Engineer: The target is L-dopachrome isomerase from Lingula unguis: MPLCRLETNLSKEQIPEDFLIKLTEKLAEIMNRPQDQFFVVMQPNMTIYHDFKQLPSVILTIKAAERFNPDNNKKYFPEIVKLFLSQLKVEPEKLVILFEDVSPDFVGTGEGLMSQTM

The starting nanobody, numbered sequentially along its chain, is: QVQLVETGGGLVQPGGSLKLSCAASGSTSRIVMMGWYRQAPGKQRELVATMFSGGSTYSEDSVKGRFTISRDNAKNTVYLQMNSLKPEDTAVYYCNAAVFDGDFREYWGQGTQVTVSS

Modelled complex:
Amino acid sequence: MPLCRLETNLSKEQIPEDFLIKLTEKLAEIMNRPQDQFFVVMQPNMTIYHDFKQLPSVILTIKAAERFNPDNNKKYFPEIVKLFLSQLKVEPEKLVILFEDVSPDFVGTGEGLMSQTM
Amino acid sequence: QVQLVETGGGLVQPGGSLKLSCAASGSTSRIVMMGWYRQAPGKQRELVATMFSGGSTYSEDSVKGRFTISRDNAKNTVYLQMNSLKPEDTAVYYCNAAVFDGDFREYWGQGTQVTVSS
Repeated sequence: MPLCRLETNLSKEQIPEDFLIKLTEKLAEIMNRPQDQFFVVMQPNMTIYHDFKQLPSVILTIKAAERFNPDNNKKYFPEIVKLFLSQLKVEPEKLVILFEDVSPDFVGTGEGLMSQTM
Repeated sequence: QVQLVETGGGLVQPGGSLKLSCAASGSTSRIVMMGWYRQAPGKQRELVATMFSGGSTYSEDSVKGRFTISRDNAKNTVYLQMNSLKPEDTAVYYCNAAVFDGDFREYWGQGTQVTVSS
């Protein structure tokens, strides 16, 4: 069950209407996970400082079980970068991607812990 | 605009080596990543190896330890050293460059054939 949080100072109008669909499709493909397992949260209109400026920026955090390690992250990273740069007006150095590996024992839904439903 | 010229393909016996070269010319200062894709007959094009402008690299699992991507920073050229070649490495190899200069653009070379057969 991947959890994705997209934080940006872009306005909602600067983000294509189908962007969350495209992000879900890309992540599901490269991570080999069903699309319906993804929770994607978009937080536009945030204040983001980098290098004493508030230029267009994106911070993407992806939390998932059994997907993130150095080798896999290197496989995923180029595909995610290309998607963001092709869809959003953000300089490459202002796009930050964080991969966070989580234990199935540390994530759950109202139906139970991920480790107990697998 | 960026032009990519591949060289170094050919026919080689199993266990042999080849070194592919991709020279980028034109507006090359905003290249975000350069790398190699391949397409075998009847298969989809797949990423083989890529190098980001900051120097980090990725290589696909089936070629790790056998293929090495490198670059000549002064010449805007990337290389793919292919060792211990196998028949399943037979494909057309394409150079790819992703460029971001306010807009995202992706450029492809014409491809170079690599054939591994006895």

How does it sit?

Analyst: It covers a helical surface and the adjoining loop. Binder Met33, Thr50 and Phe52 gather around target Pro78, while binder Val32, Phe100 and Phe104 surround target Leu85. Binder Tyr37, Asn96 and Glu106 make polar contacts with target Lys82. Around the edges, binder Arg30, Lys64 and Asp103 form salt bridges with target Glu91, Asp71 and Lys89, respectively. All structures and binding effects here come from a model, with nothing measured in an assay.

Engineer: Each step mutates the parent sequence, the best nanobody so far. What does p.Thr57Glu/p.Phe100Tyr do?

Analyst: The pair is predicted to boost binding and becomes the parent sequence. In CDR3, Tyr100 keeps the ring's contacts with target Leu85, Val90, Glu91 and Pro92, adding a hydrogen bond to the Val90 backbone. Position 57 in CDR2 only grazes target Lys74 either way. The new bond may help, but this step cannot separate the mutations.

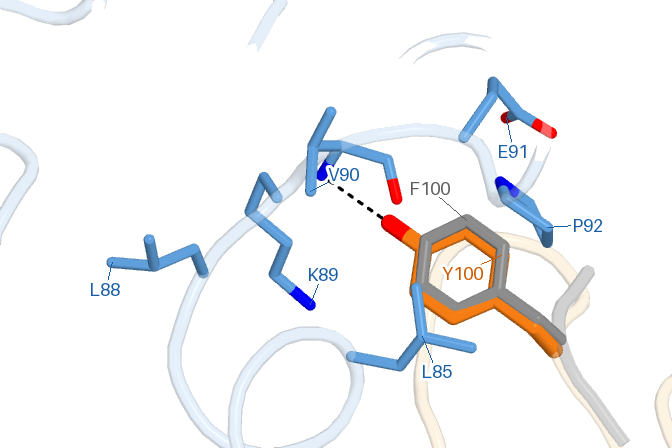
Binder p.Phe100Tyr near target Leu85, Val90 and Pro92, with the old side chain gray, the new one orange and target residues blue. These views use one predicted model apiece and draw its polar contacts as dashes; the description keeps to bonds found in a majority of the models.

Engineer: And p.Phe52Tyr, in CDR2?

Analyst: Predicted binding is weaker. Tyrosine still meets target Phe77 and Pro78 but loses Val81, and binder Thr50 leaves Pro78. A hydroxyl probably fits poorly in this nonpolar patch.

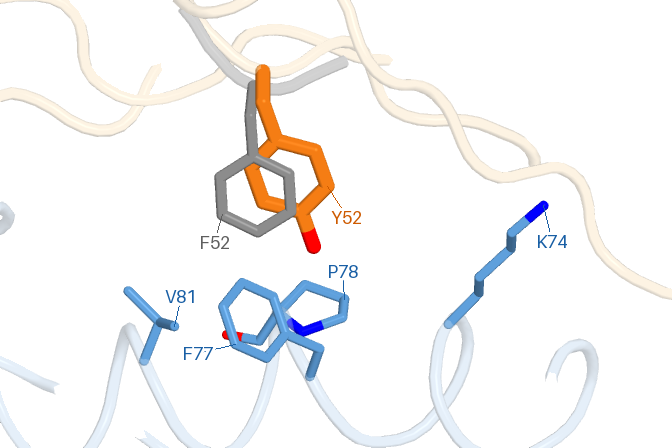
Binder p.Phe52Tyr with target Phe77, Pro78 and Val81.

Engineer: What about p.Tyr58Phe/p.Phe104Pro?

Analyst: The predicted effect is strongly negative, and the complex cannot be placed reliably. Binder Tyr58 lies against target Lys74 and Lys75 in the parent sequence, and Phe104 against target Lys82, Leu85 and Ser86. Proline removes an aromatic ring and constrains the CDR3 backbone, making it a plausible but unproven culprit.

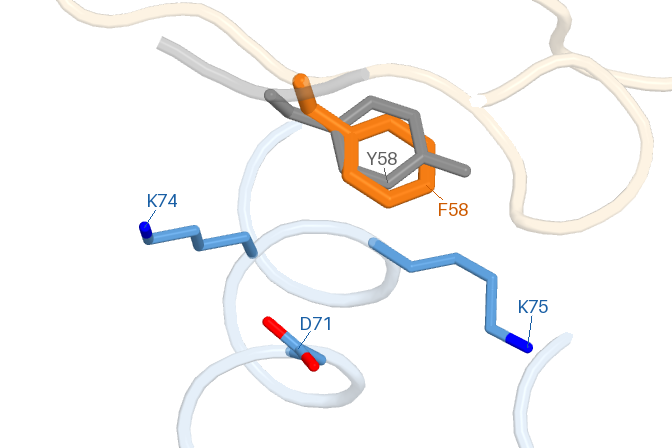
Binder p.Tyr58Phe with target Asp71, Lys74 and Lys75.

Engineer: How does p.Tyr100Thr/p.Glu106Met fare?

Analyst: It is predicted to diminish binding sharply, leaving no trustworthy pose. Threonine is probably too short to cover target Leu85 and Pro92 as tyrosine does, and methionine cannot replace glutamate's salt bridge to target Lys82. Either loss could contribute.

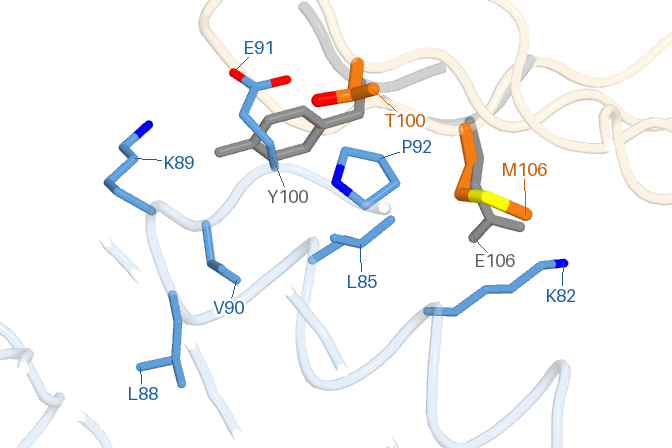
Binder p.Tyr100Thr/p.Glu106Met, overlaid on the parent sequence's pose, with target Lys82, Leu85 and Pro92.

Engineer: What happens with p.Phe104Tyr/p.Arg105Tyr, both in CDR3?

Analyst: Predicted binding is stronger, so both mutations join the parent sequence. Tyr104 rests on target Lys82, Leu85 and Ser86, just as phenylalanine does, and position 105 has no consistent target contact before or after. The contacts leave the gain unexplained.

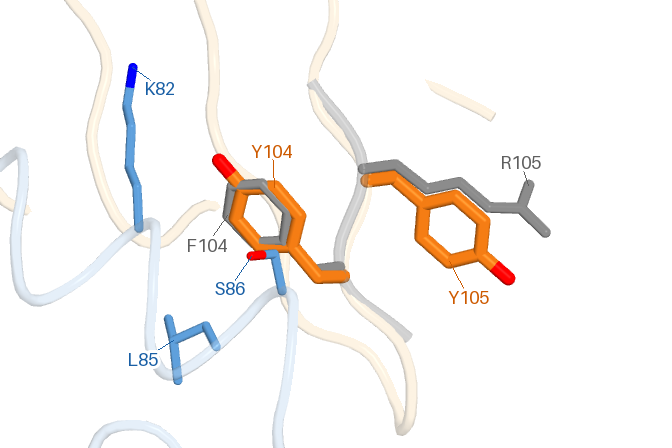
Binder p.Phe104Tyr/p.Arg105Tyr with target Lys82, Leu85 and Ser86.

Engineer: And p.Met33Gln/p.Asp103Glu?

Analyst: The predicted effect is heavily negative. Glu103 preserves the salt bridge to target Lys89, but Gln33 in CDR1 merely brushes target Pro78, where methionine packs against Pro78, Val81 and Lys82. Binder Val32 also loses target Leu85, and binder Tyr37 and Asn96 lose their hydrogen bonds to Lys82. This suggests a polar amide unsettles the nonpolar center, though the mutation is not isolated.

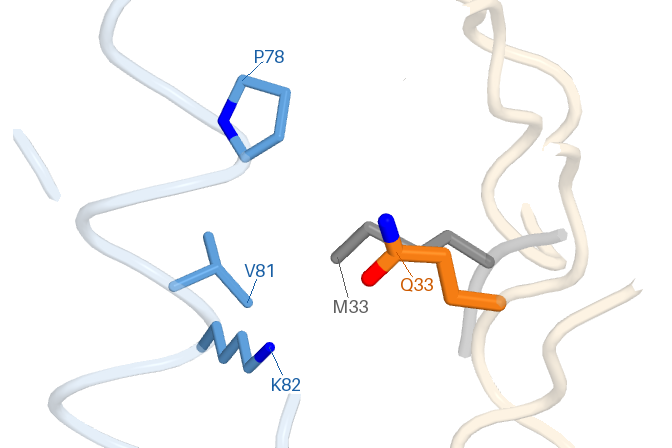
Binder p.Met33Gln with target Pro78, Val81 and Lys82.

Engineer: What does p.Tyr58Asn do in CDR2?

Analyst: Predicted binding is essentially unchanged, and the parent sequence keeps tyrosine. Asparagine gives up target Lys75 but still touches Lys74 and hydrogen-bonds to its backbone. The new bond may offset the lost packing.

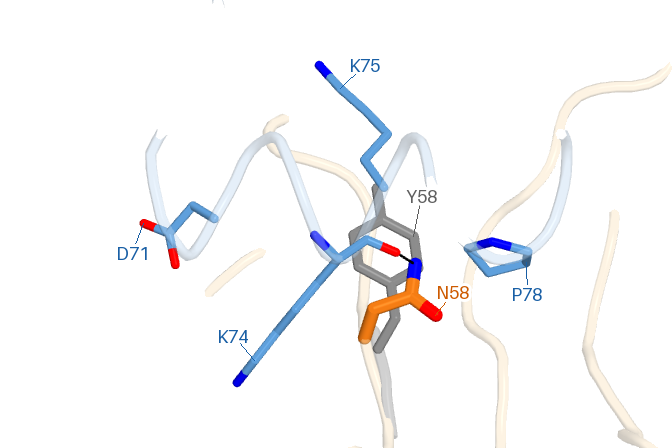
Binder p.Tyr58Asn with target Lys74 and Lys75.

Engineer: How about p.Arg30Pro/p.Asp103Tyr?

Analyst: Predicted binding is much weaker, with no dependable pose. The mutations remove the charges that pair binder Arg30 with target Glu91 and binder Asp103 with target Lys89. Those bridges may secure the target's loop, although proline could also distort CDR1.

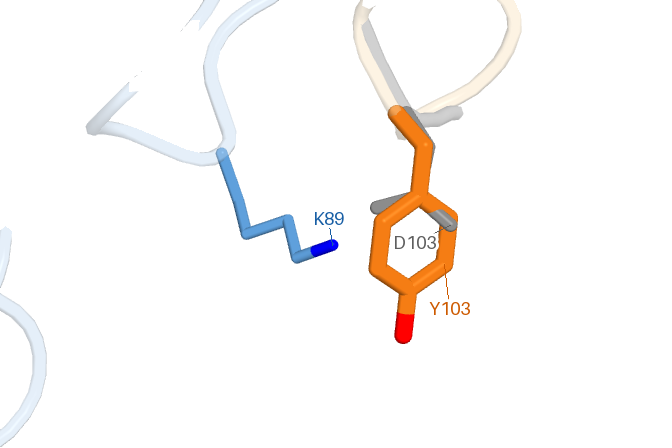
Binder p.Asp103Tyr with target Lys89.

Engineer: What comes of p.Tyr100Asp/p.Glu106Asp?

Analyst: They are predicted to diminish binding greatly, and the binder's placement becomes uncertain. Asp100 would put a short, negative side chain beside nonpolar target Leu85 and acidic Glu91. Asp106 keeps its charge but has less reach toward target Lys82. Their shares of the loss are unknown.

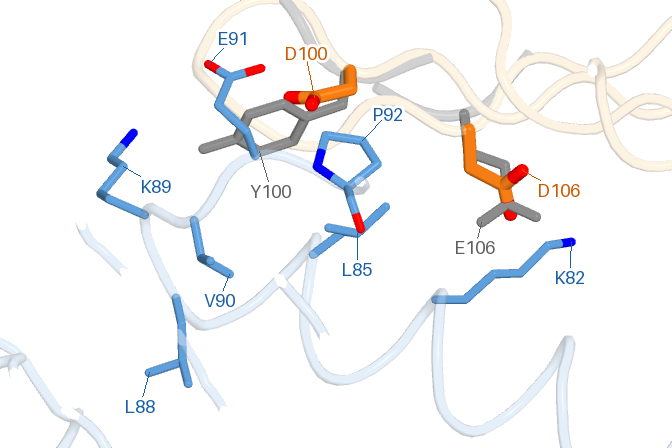
Binder p.Tyr100Asp/p.Glu106Asp, overlaid on the parent sequence's pose, with target Lys82, Leu85 and Glu91.

Engineer: And p.Tyr100Lys?

Analyst: The predicted effect is negative. Lysine touches target Leu85 and Pro92 and hydrogen-bonds to the Leu85 and Leu88 backbones, but gives up Val90 and Glu91. Binder Tyr104 also loses target Lys82. A long, flexible chain seems only a partial substitute for the ring.

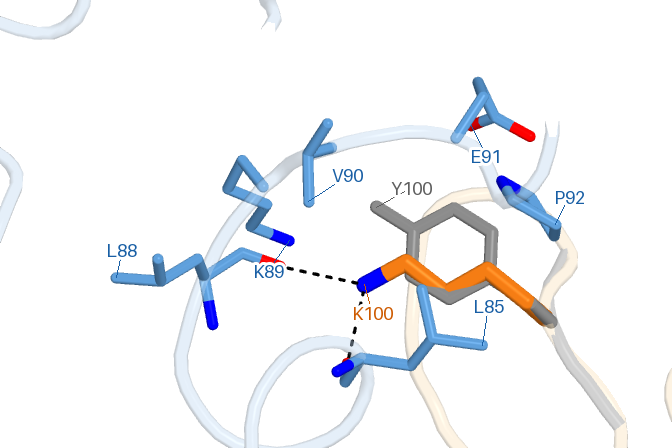
Binder p.Tyr100Lys with target Leu85, Leu88 and Pro92.

Engineer: What about p.Tyr104Trp/p.Glu106Gln?

Analyst: Predicted binding is far weaker, and no reliable pose emerges. Tryptophan may be too bulky for tyrosine's place against target Lys82, Leu85 and Ser86, while glutamine lacks the charge that pairs with Lys82. The two effects cannot be told apart.

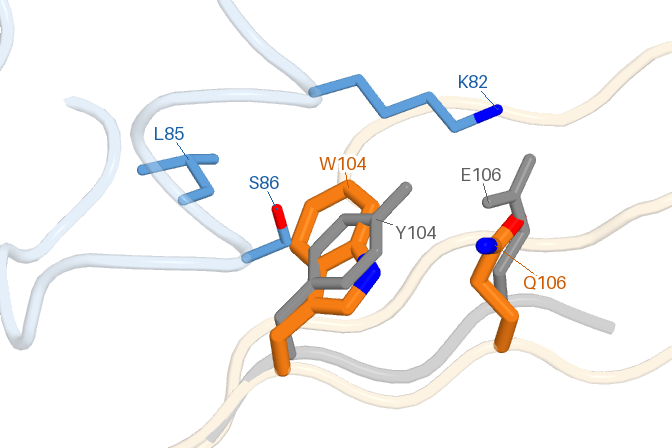
Binder p.Tyr104Trp/p.Glu106Gln with target Lys82, Leu85 and Ser86.

Engineer: How does p.Met33Ser fare?

Analyst: This mutation alone is predicted to diminish binding severely, with the pose left unresolved. Small, polar serine presumably cannot fill methionine's space against target Pro78, Val81 and Lys82. Together with the glutamine variant, it suggests this spot needs both length and nonpolar character.

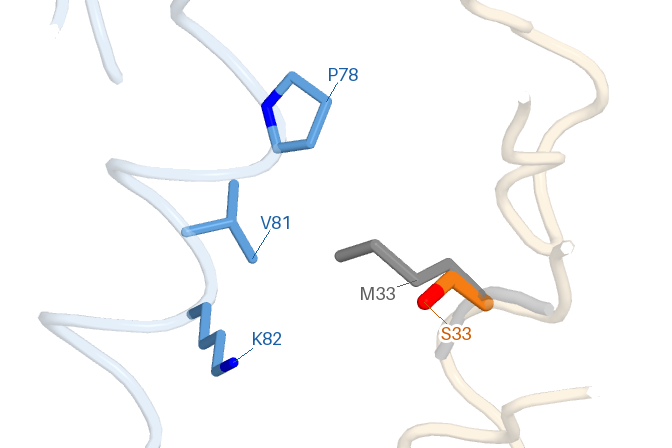
Binder p.Met33Ser with target Pro78, Val81 and Lys82.

Engineer: And p.Tyr100Ala?

Analyst: The predicted effect is large and negative. Of tyrosine's partners, alanine keeps only target Pro92. Binder Met33 also loses target Pro78, and binder Tyr104 loses target Lys82, so the ring appears to steady the wider interface.

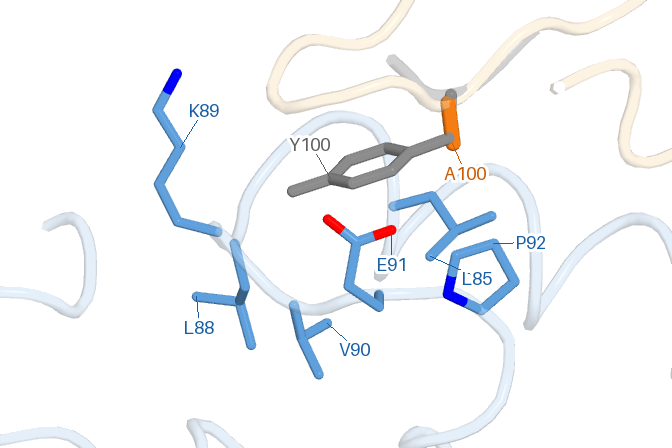
Binder p.Tyr100Ala with target Leu85, Val90 and Pro92.

Engineer: What does p.Tyr58Ile/p.Tyr100Phe do?

Analyst: It is predicted to diminish binding. Phe100 keeps the packing but lacks the hydrogen bond to target Val90. Ile58 trades target Lys75 for Pro78, and binder Phe52 loses target Val81. Binder Asp61 gains a salt bridge with target Lys75, yet approaches the like-charged target Asp71, as binder Lys64 does target Lys74. The outcome fits a useful hydroxyl at 100 without proving it.

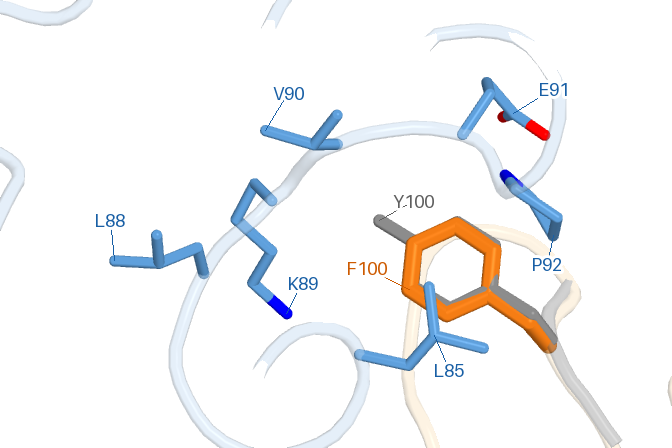
Binder p.Tyr100Phe with target Leu85, Val90 and Pro92.

Engineer: How about p.Gly102Ala, in CDR3?

Analyst: The predicted effect is about neutral, so glycine stays. Both residues hydrogen-bond to target Lys89 through their own backbone, which probably explains why an added methyl matters little.

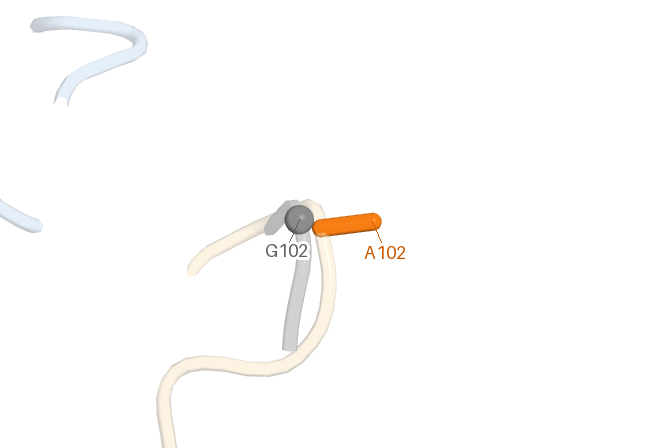
Binder p.Gly102Ala, with no target residue close enough to be drawn.

Engineer: What happens with p.Phe52Leu/p.Tyr58Glu?

Analyst: Predicted binding is weaker. Leu52 holds target Phe77 and Pro78 but misses Val81. Glu58 still lies along target Lys74 and Lys75, though its charge is now near target Asp71. Binder Asp61 gains a bridge to Lys75, while binder Glu106 loses its bridge to target Lys82. Reduced packing and repulsion may both contribute.

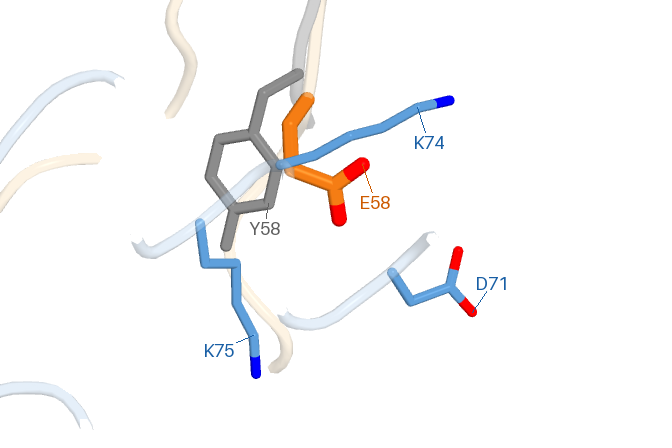
Binder p.Tyr58Glu with target Asp71, Lys74 and Lys75.

Engineer: And p.Phe52Met?

Analyst: It is predicted to boost binding and enters the parent sequence. Methionine keeps target Phe77, Pro78 and Val81, whereas tyrosine and leucine each lose Val81. Its flexible, nonpolar chain may fit better than phenylalanine, though the contacts alone do not explain the gain, which comes despite binder Asn96 and Glu106 losing their polar links to target Lys82.

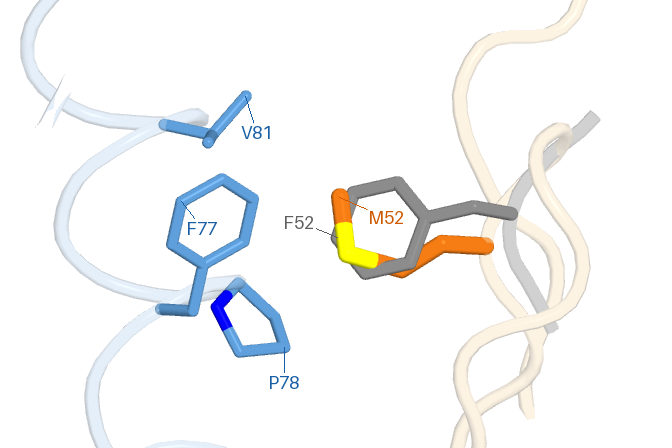
Binder p.Phe52Met with target Phe77, Pro78 and Val81.

Engineer: Which design comes out best?

Analyst: The one carrying p.Phe52Met/p.Thr57Glu/p.Phe100Tyr/p.Phe104Tyr/p.Arg105Tyr. Its predicted binding is far stronger than the starting design's, and its interface is modelled with confidence.

Its sequence is: QVQLVETGGGLVQPGGSLKLSCAASGSTSRIVMMGWYRQAPGKQRELVATMMSGGSEYSEDSVKGRFTISRDNAKNTVYLQMNSLKPEDTAVYYCNAAVYDGDYYEYWGQGTQVTVSS

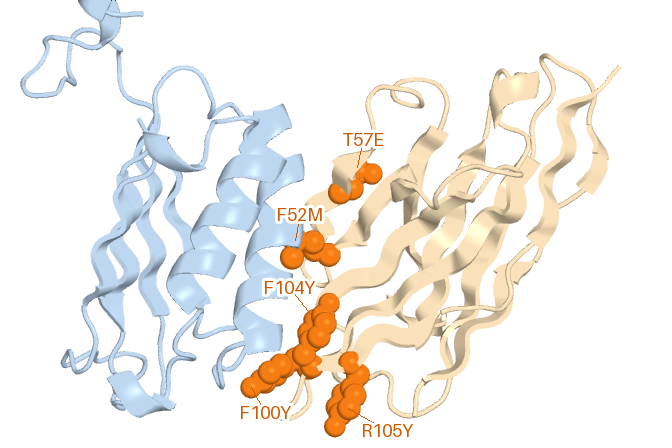
The final complex, with the target pale blue, the binder pale orange and side chains that differ from the start as orange spheres.

Engineer: What does this target want from a binder?

Analyst: The predictions favor nonpolar coverage of two patches. Against target Phe77, Pro78 and Val81, they favor methionines at binder positions 33 and 52. Around target Leu85, they favor aromatic rings at 100 and 104, with Tyr100 also bonding to the target's Val90 backbone.

At the rim, they support keeping binder Arg30 and Asp103 opposite target Glu91 and Lys89, although these are only changed together or alongside another mutation. Binder Tyr37 keeps its hydrogen bond to target Lys82. Every variant replacing binder Glu106 fares badly, but each carries another mutation and the best design lacks its salt bridge, so its importance is unsettled. Binder position 58 tolerates asparagine, and 102 tolerates alanine.

The predictions argue against polar residues at 33, short or charged ones at 100 and tyrosine at 52, and more tentatively against leucine at 52, an acid at 58, and proline or tryptophan at 104.